# Reshaping a nanobody against a Comamonas fucosyltransferase

We began with a nanobody of 121 residues that had no well-defined position on its target, a 4-alpha-L-fucosyltransferase from Comamonas, or possibly one domain of it. Every structure here was modelled, and every verdict on binding is a prediction drawn from the modelled interface, with nothing measured.

The target: MNTDIMRVEFSHHIDASEADAEGFYEYYYEYDIYRFTLGGLSLVVRSYSDTWEQASVLRLEEAGKSRPLQPKDLKMPLVQQAREHLQSLGKQELRWFNPRHARYDPL

The starting nanobody: QVQLVESGGGLVQAGGSLRLSCAASGFLEGVWRMEWYRQAPGKEREGLAIILRGGHGTRYADSVKGRFTISRDNAKNTVYLQMNSLKPEDTAVYYCNVRVPLDPGLTLSYWGQGTQVTVSA

Computed backbone of the complex, before any changes:
Amino acid sequence: MNTDIMRVEFSHHIDASEADAEGFYEYYYEYDIYRFTLGGLSLVVRSYSDTWEQASVLRLEEAGKSRPLQPKDLKMPLVQQAREHLQSLGKQELRWFNPRHARYDPL
Amino acid sequence: QVQLVESGGGLVQAGGSLRLSCAASGFLEGVWRMEWYRQAPGKEREGLAIILRGGHGTRYADSVKGRFTISRDNAKNTVYLQMNSLKPEDTAVYYCNVRVPLDPGLTLSYWGQGTQVTVSA
């Protein structure tokens, strides 16, 4: 009996500067974090609240260490199952941060 | 690579109007802040206008307040600068800038190549 079931953790975040004396923010980011875990590996995904149909894979984590996703990782069961889960939530524009290009590329 | 491309510059007589556009050529996520700058020959680059996402407001330099209006189209990641009542002093290369988060606590800044605006007397 296979008991490897992907776990999904969800959290909501606001990452903002203090407002200045005139009420103006230097930055204000509101987003959701999805953490998918399978077999000791975790995939961290972010989706901004005002573009909820989009999501970006940020990194892999294992044993408290993290690294960028690499092209070879896209075939991992964890990544495939995470993609399917995100699509089931209506996330149709999925991307990953490619460190070679310093930008997000299509997944 | 993501690139910002400004357009709408040109030659115009004093008192005239121009509308500048700046669009991303690739995917950008989380663009919180879009800005316009200009640089005239022999002068330092000057910040002109800032627009924040989600109704968090705009800000203008005193030199352009009341004459220039910044706006954005979030669906297209495009920022605009409507310039009215243009003066010869507005002659410069105009640049757009956007800021995106890269990771918690880190931001990445993208600049356009610039578009020339020339205002004749």

Residues are numbered sequentially along each chain, without an antibody numbering scheme. A script chose the mutations, applying each step to the running best, which at first was the starting design.

## Step 1: R53W

We first replaced the binder's R53, in CDR2, with tryptophan. Without a settled pose, the arginine had no known partners. Taken on its own, R53W appeared to disfavor predicted binding and was dropped. The nanobody still could not be placed reliably, so no contact explained the decline.

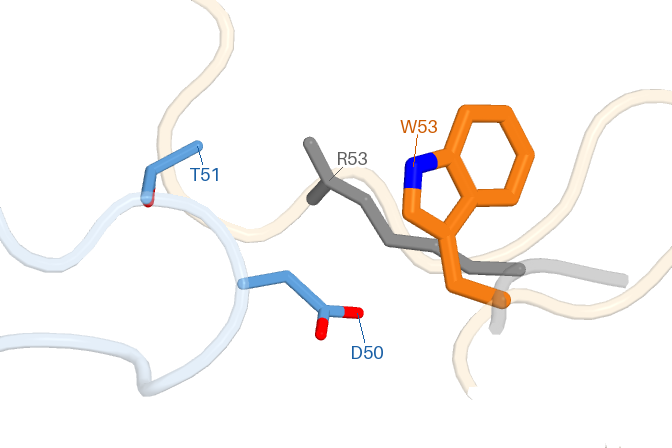
R53W near target D50 and T51, with the old side chain in gray, the new one in orange and target residues in blue. In every panel, a dashed line is a polar contact in that particular model; the text goes by what most predictions agree on, which may be fewer bonds.

## Step 2: G30S

Next, the binder's G30 in CDR1, also without assignable contacts, became serine. With G30S, the modelled complex seemed more loosely bound, and we stayed with the starting design. The pose remained uncertain, leaving no structural explanation.

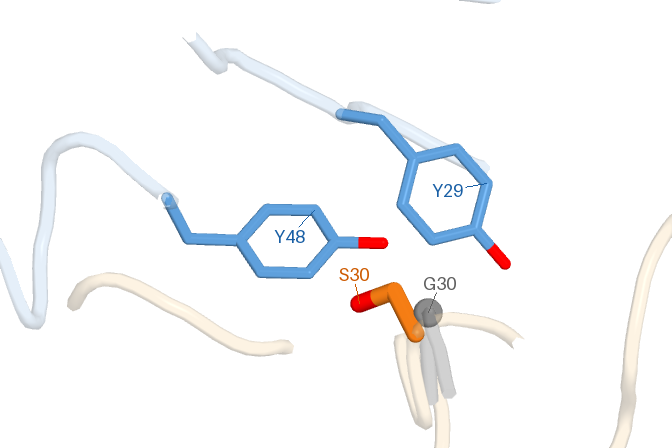
G30S near target Y29 and Y48, with the old binder laid onto the new pose.

## Step 3: G30Y, R99Y and P101H

This step combined G30Y in CDR1 with R99Y and P101H in CDR3. None of the old residues had established partners. On evaluation, this binder was predicted to bind far more strongly, and it became the running best.

Now we had an interface to look at. Binder Y30 packed against target Y29, Y48 and D50 and hydrogen-bonded to D50. Binder H101 lay against target Y29, Y31 and Y48, with a hydrogen bond to Y48, while binder Y99 only grazed target Y29. Rings with polar edges plausibly suited this tyrosine-rich surface, offering both packing and hydrogen bonds, though this step could not divide the credit.

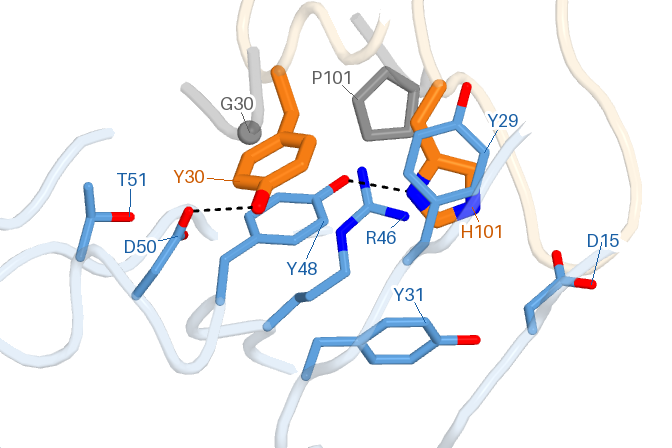
P101H and G30Y among target residues including Y29, Y31, Y48 and D50.

## Step 4: Y30S and R53H

Here the binder's Y30, which sat against target Y29, Y48 and D50, became serine, and its R53, salt-bridged to target D50, became histidine. The pair greatly weakened predicted affinity and was discarded. The pose dissolved into uncertainty. Losing a large ring and a dependable positive charge around the same aspartate was a likely cause, although their effects could not be separated.

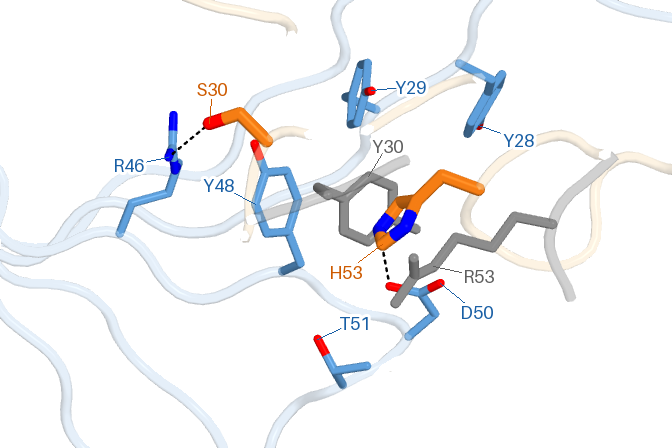
Y30S and R53H near target Y29, Y48, D50 and T51.

## Step 5: P104E

The binder's P104, in CDR3, only brushed target D15 and Y31 before it became glutamate. By itself, P104E appeared to favor binding in the model, and it joined the running best. The glutamate merely skimmed target D15, so the contacts did not explain the gain. Removing proline's backbone constraint may have helped the loop settle.

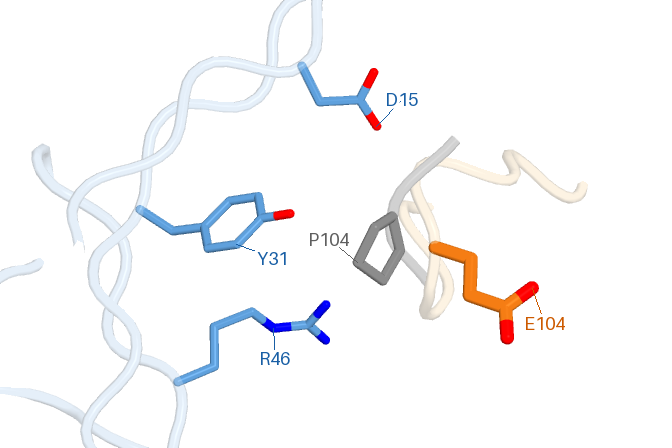
P104E with target D15, Y31 and R46.

## Step 6: R53I

We then exchanged the binder's R53, the salt-bridge partner of target D50, for isoleucine. With R53I, the predicted complex seemed far more loosely bound, so arginine stayed.

Isoleucine rested against D50 but could not complement its charge, which probably explained much of the loss. The effects spread, too. Binder H56 gained packing on target Y28, but binder F27 left target R95 and Y104, and binder W32 came off target Y25.

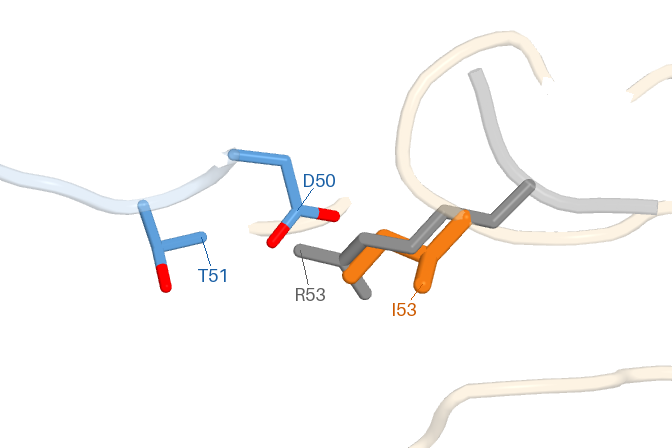
R53I beside target D50 and T51.

## Step 7: Y30G

This mutation returned the binder's Y30 to glycine, removing the side chain that packed on target Y29, Y48 and D50 and hydrogen-bonded to D50. The resulting binder was predicted to bind much more weakly than the running best and was set aside.

Glycine hardly reached target Y29 and Y48. Binder H101 lost its packing on target Y48, and binder T107 its hydrogen bond to target Y29. New contacts elsewhere, including a hydrogen bond from binder H101 to target D15, did not compensate. This isolated Y30's contribution and suggested that it also steadied its neighbors.

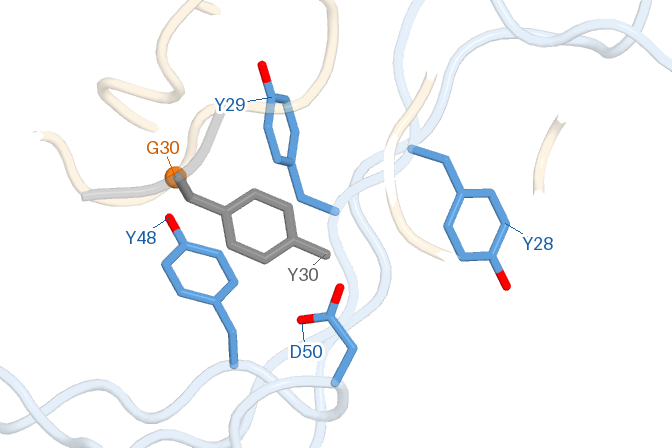
Y30G with target Y28, Y29, Y48 and D50.

## Step 8: Y30F, I50N and T107S

Three binder residues changed together: Y30, hydrogen-bonded to target D50, became phenylalanine; I50, in CDR2 against target F24, became asparagine; and T107, in CDR3 and hydrogen-bonded to target Y29, became serine. The combination sharply lowered predicted affinity and was not kept.

Phenylalanine preserved the tyrosine's packing but lacked the hydroxyl for D50. Asparagine made only glancing contact with F24, while serine retained the bond to Y29. Binder F27 and E29 also lost contacts. The missing hydroxyl and poorer hydrophobic packing were both plausible culprits.

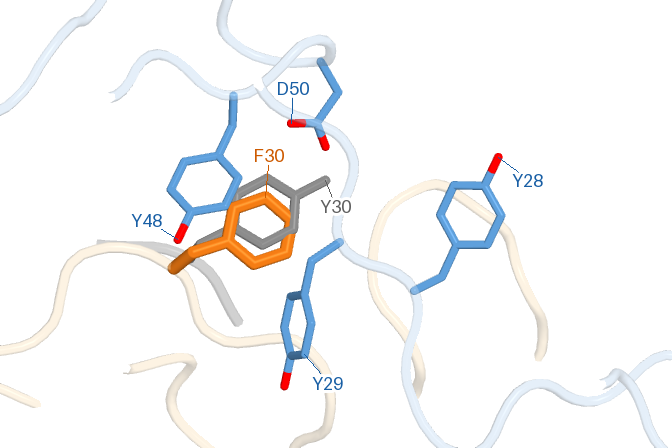
Y30F with target Y28, Y29, Y48 and D50.

## Step 9: F27Y

The binder's F27, in CDR1, lay against target R95 and Y104, and here it became tyrosine. Taken alone, F27Y appeared roughly neutral for predicted binding, and the running best stood.

The new ring kept the same partners, and its hydroxyl apparently added little. Elsewhere, binder H101 gained packing and a hydrogen bond with target R46, while binder W32 lost packing on target E26.

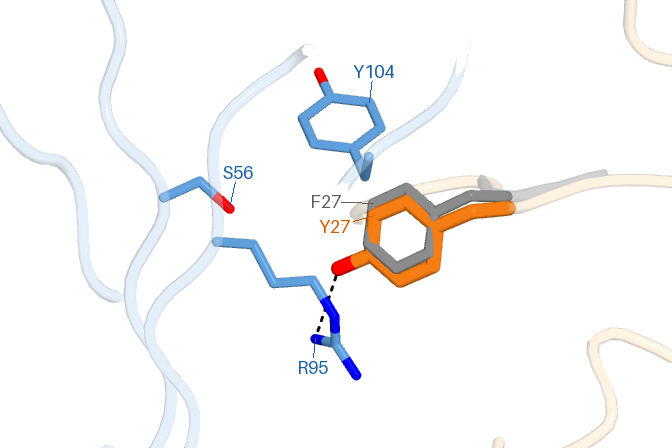
F27Y with target S56, R95 and Y104.

## Step 10: F27W, E29H and Y30I

This step rewrote CDR1 with F27W, E29H and Y30I. Binder F27 had rested on target R95 and Y104, and binder Y30 on target Y29, Y48 and D50. Binder E29 had formed salt bridges with target R46 and R95, packed on Y48 and hydrogen-bonded to S56.

With these mutations, the modelled complex seemed much more loosely bound, and none was retained. No reliable pose survived. Giving up both the acid and the tyrosine probably removed too much anchoring, and the tryptophan's role remained unknown.

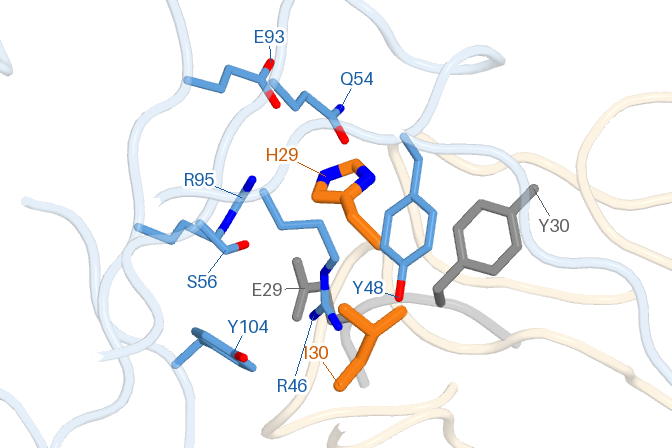
E29H and Y30I near target residues including R46, Y48, S56 and R95.

## Step 11: R53Y

Tyrosine next took the place of the binder's R53, which was paired with target D50. Once evaluated, this design was expected to bind more weakly than the running best, so we kept arginine.

The ring packed on target D50 and T51 without replacing the salt bridge. Binder R33 gained a hydrogen bond to the backbone of target E26, but binder F27, E29 and W32 each lost contact at some point on the surface. As with isoleucine, packing seemed a poor substitute for charge.

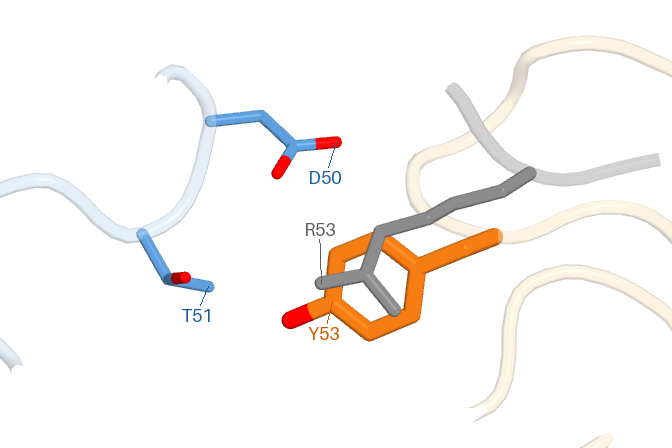
R53Y beside target D50 and T51.

## Step 12: Y30S and G105V

Serine replaced the binder's Y30, seated on target Y29, Y48 and D50, and valine replaced its G105, whose CDR3 backbone hydrogen-bonded to target D15. This pairing reduced predicted affinity substantially and was dropped. The nanobody again lacked a dependable pose. Given the Y30G result, losing the ring could have been enough, so the valine could not be judged separately.

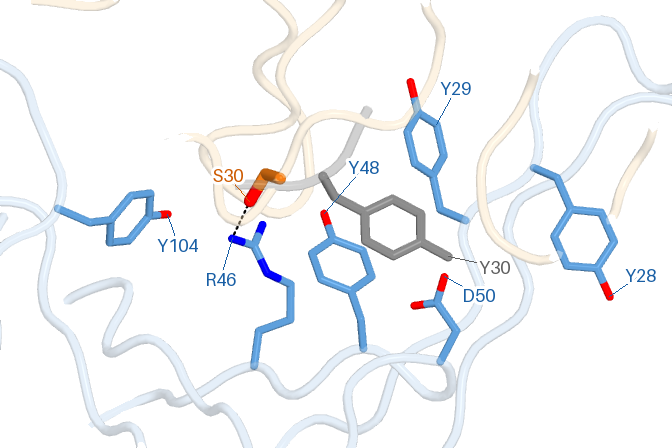
Y30S near target residues including Y29, Y48 and D50.

## Step 13: E29L and L52Y

The binder's E29, salt-bridged to target R46 and R95, became leucine, and its L52, in CDR2 against target F24, became tyrosine. Taken together, they appeared to disfavor predicted binding, and neither went forward.

Leucine packed on target S56 and Y104 but made no salt bridges. Tyrosine still met F24, although binder I50 lost its hold there, and binder F27 traded target R95 for F97. Lost charge pairing was a likely cost, and crowding at F24 may have added to it.

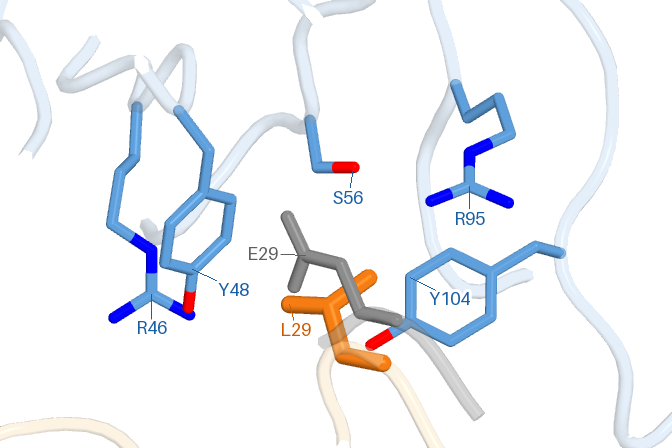
E29L with target R46, Y48, S56, R95 and Y104.

## Step 14: F27K

We next put lysine in place of the binder's F27, which packed on target R95 and Y104. With F27K, the complex seemed more tightly bound in the prediction, making this the running best.

Lysine lay against target F97, where its long chain and positive charge could suit an aromatic face. Binder E29 gained backbone hydrogen bonds to target R95 and Y104, and packed on S56 instead of hydrogen-bonding to it. Binder W32 lost target Y25, and binder G105 its bond to target D15. The benefit may have come from a reseating of CDR1.

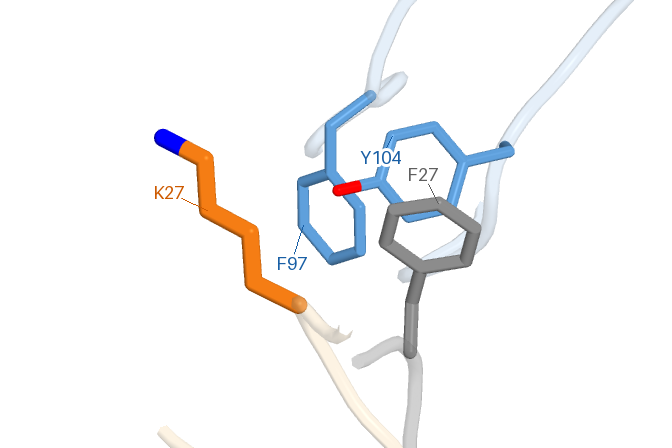
F27K with target F97 and Y104, the old binder laid onto the new pose.

## Step 15: L52I, R53N and T107V

These mutations were L52I, R53N and T107V. Beforehand, binder L52 touched target F24, binder R53 paired with target D50, and binder T107 hydrogen-bonded to target Y29. Evaluation predicted far weaker binding than for the running best, which was unchanged.

Isoleucine maintained the F24 packing, but asparagine scarcely reached D50, and valine, lacking a hydroxyl, only brushed Y29. Binder W32 lost contacts with target E26 and Y28. New bonds from binder R33 to target E26 and from binder G54's backbone to target D50 evidently fell short. The result fitted a preference for arginine at binder position 53 without isolating it.

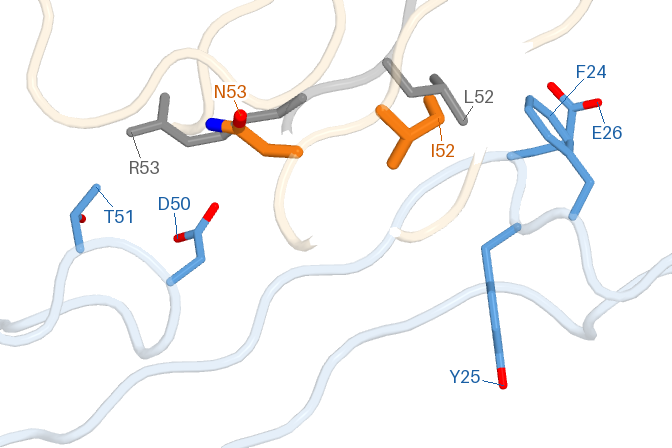
L52I and R53N with target residues including F24, D50 and T51.

## Step 16: G105A

The binder's G105, by now without a lasting target contact, became alanine. This mutation weakened predicted affinity, so glycine remained.

Alanine found no steady partner either. Binder T107 gained packing on target Y29, but binder L102 lost its backbone hydrogen bond to target R46. Perhaps CDR3 needed a backbone shape that glycine adopts more easily.

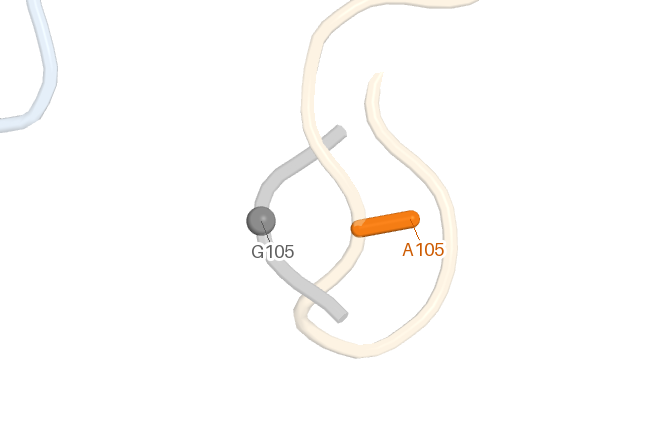
G105A, with no target residue close enough to be drawn.

## Step 17: L28I and L106N

Binder L28, in CDR1, lightly touched target R95 and Y104 and became isoleucine. Binder L106, in CDR3, had no persistent contact and became asparagine. As a pair, they appeared to favor predicted binding and were carried forward.

Isoleucine stayed equally peripheral, and asparagine remained unengaged. Binder W32 regained target Y25, while binder E29 lost its backbone bond to target Y104. These contacts did not clearly explain the gain or assign it to either mutation.

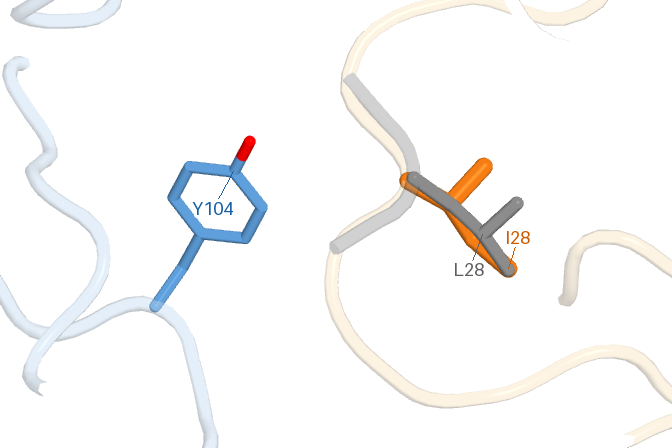
L28I beside target Y104.

## The resulting design and the target's preferences

That design was the overall best. It carried F27K, L28I, G30Y, R99Y, P101H, P104E and L106N, had a confidently modelled interface, and was predicted to bind far better than the start.

Its sequence: QVQLVESGGGLVQAGGSLRLSCAASGKIEYVWRMEWYRQAPGKEREGLAIILRGGHGTRYADSVKGRFTISRDNAKNTVYLQMNSLKPEDTAVYYCNVYVHLDEGNTLSYWGQGTQVTVSA

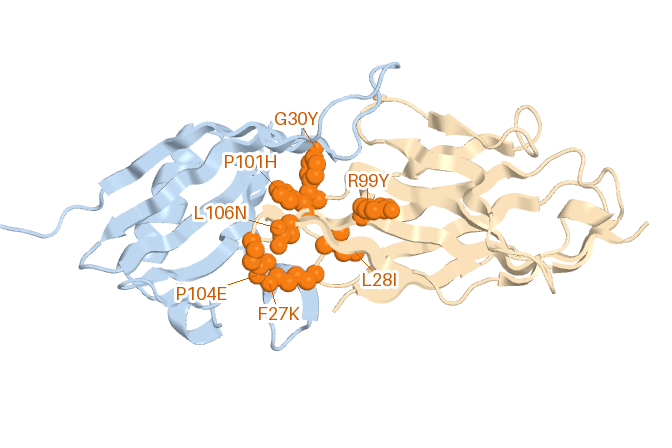
The whole final complex, with the target in pale blue, the binder in pale orange and side chains that differ from the start as orange spheres.

So what did the predictions favor? Most clearly, they favored tyrosine at binder position 30, covering target Y29 and Y48 and hydrogen-bonding to D50, with arginine at binder position 53 pairing with that same aspartate. With less direct evidence, they supported histidine at 101 against the target's tyrosines, glutamate at 29 facing target R46, hydrophobic residues at 50 and 52 on target F24, and a hydroxyl at 107 for target Y29. Lysine at 27, reaching target F97, was preferred to phenylalanine.

Other contacts in the model were never tested by mutation. Binder W32 lay along target Y25 to Y29, binder R59 paired with target D20 and E22, and binder D103 paired with the target's own R59. Binder L102's backbone bonded to target R46.

Around those contacts, the predictions favored glutamate over proline at binder position 104 and glycine at 105. They argued against shrinking binder Y30, stiffening the loop at 105, or trading the charges that faced target D50 and R46 for packing alone.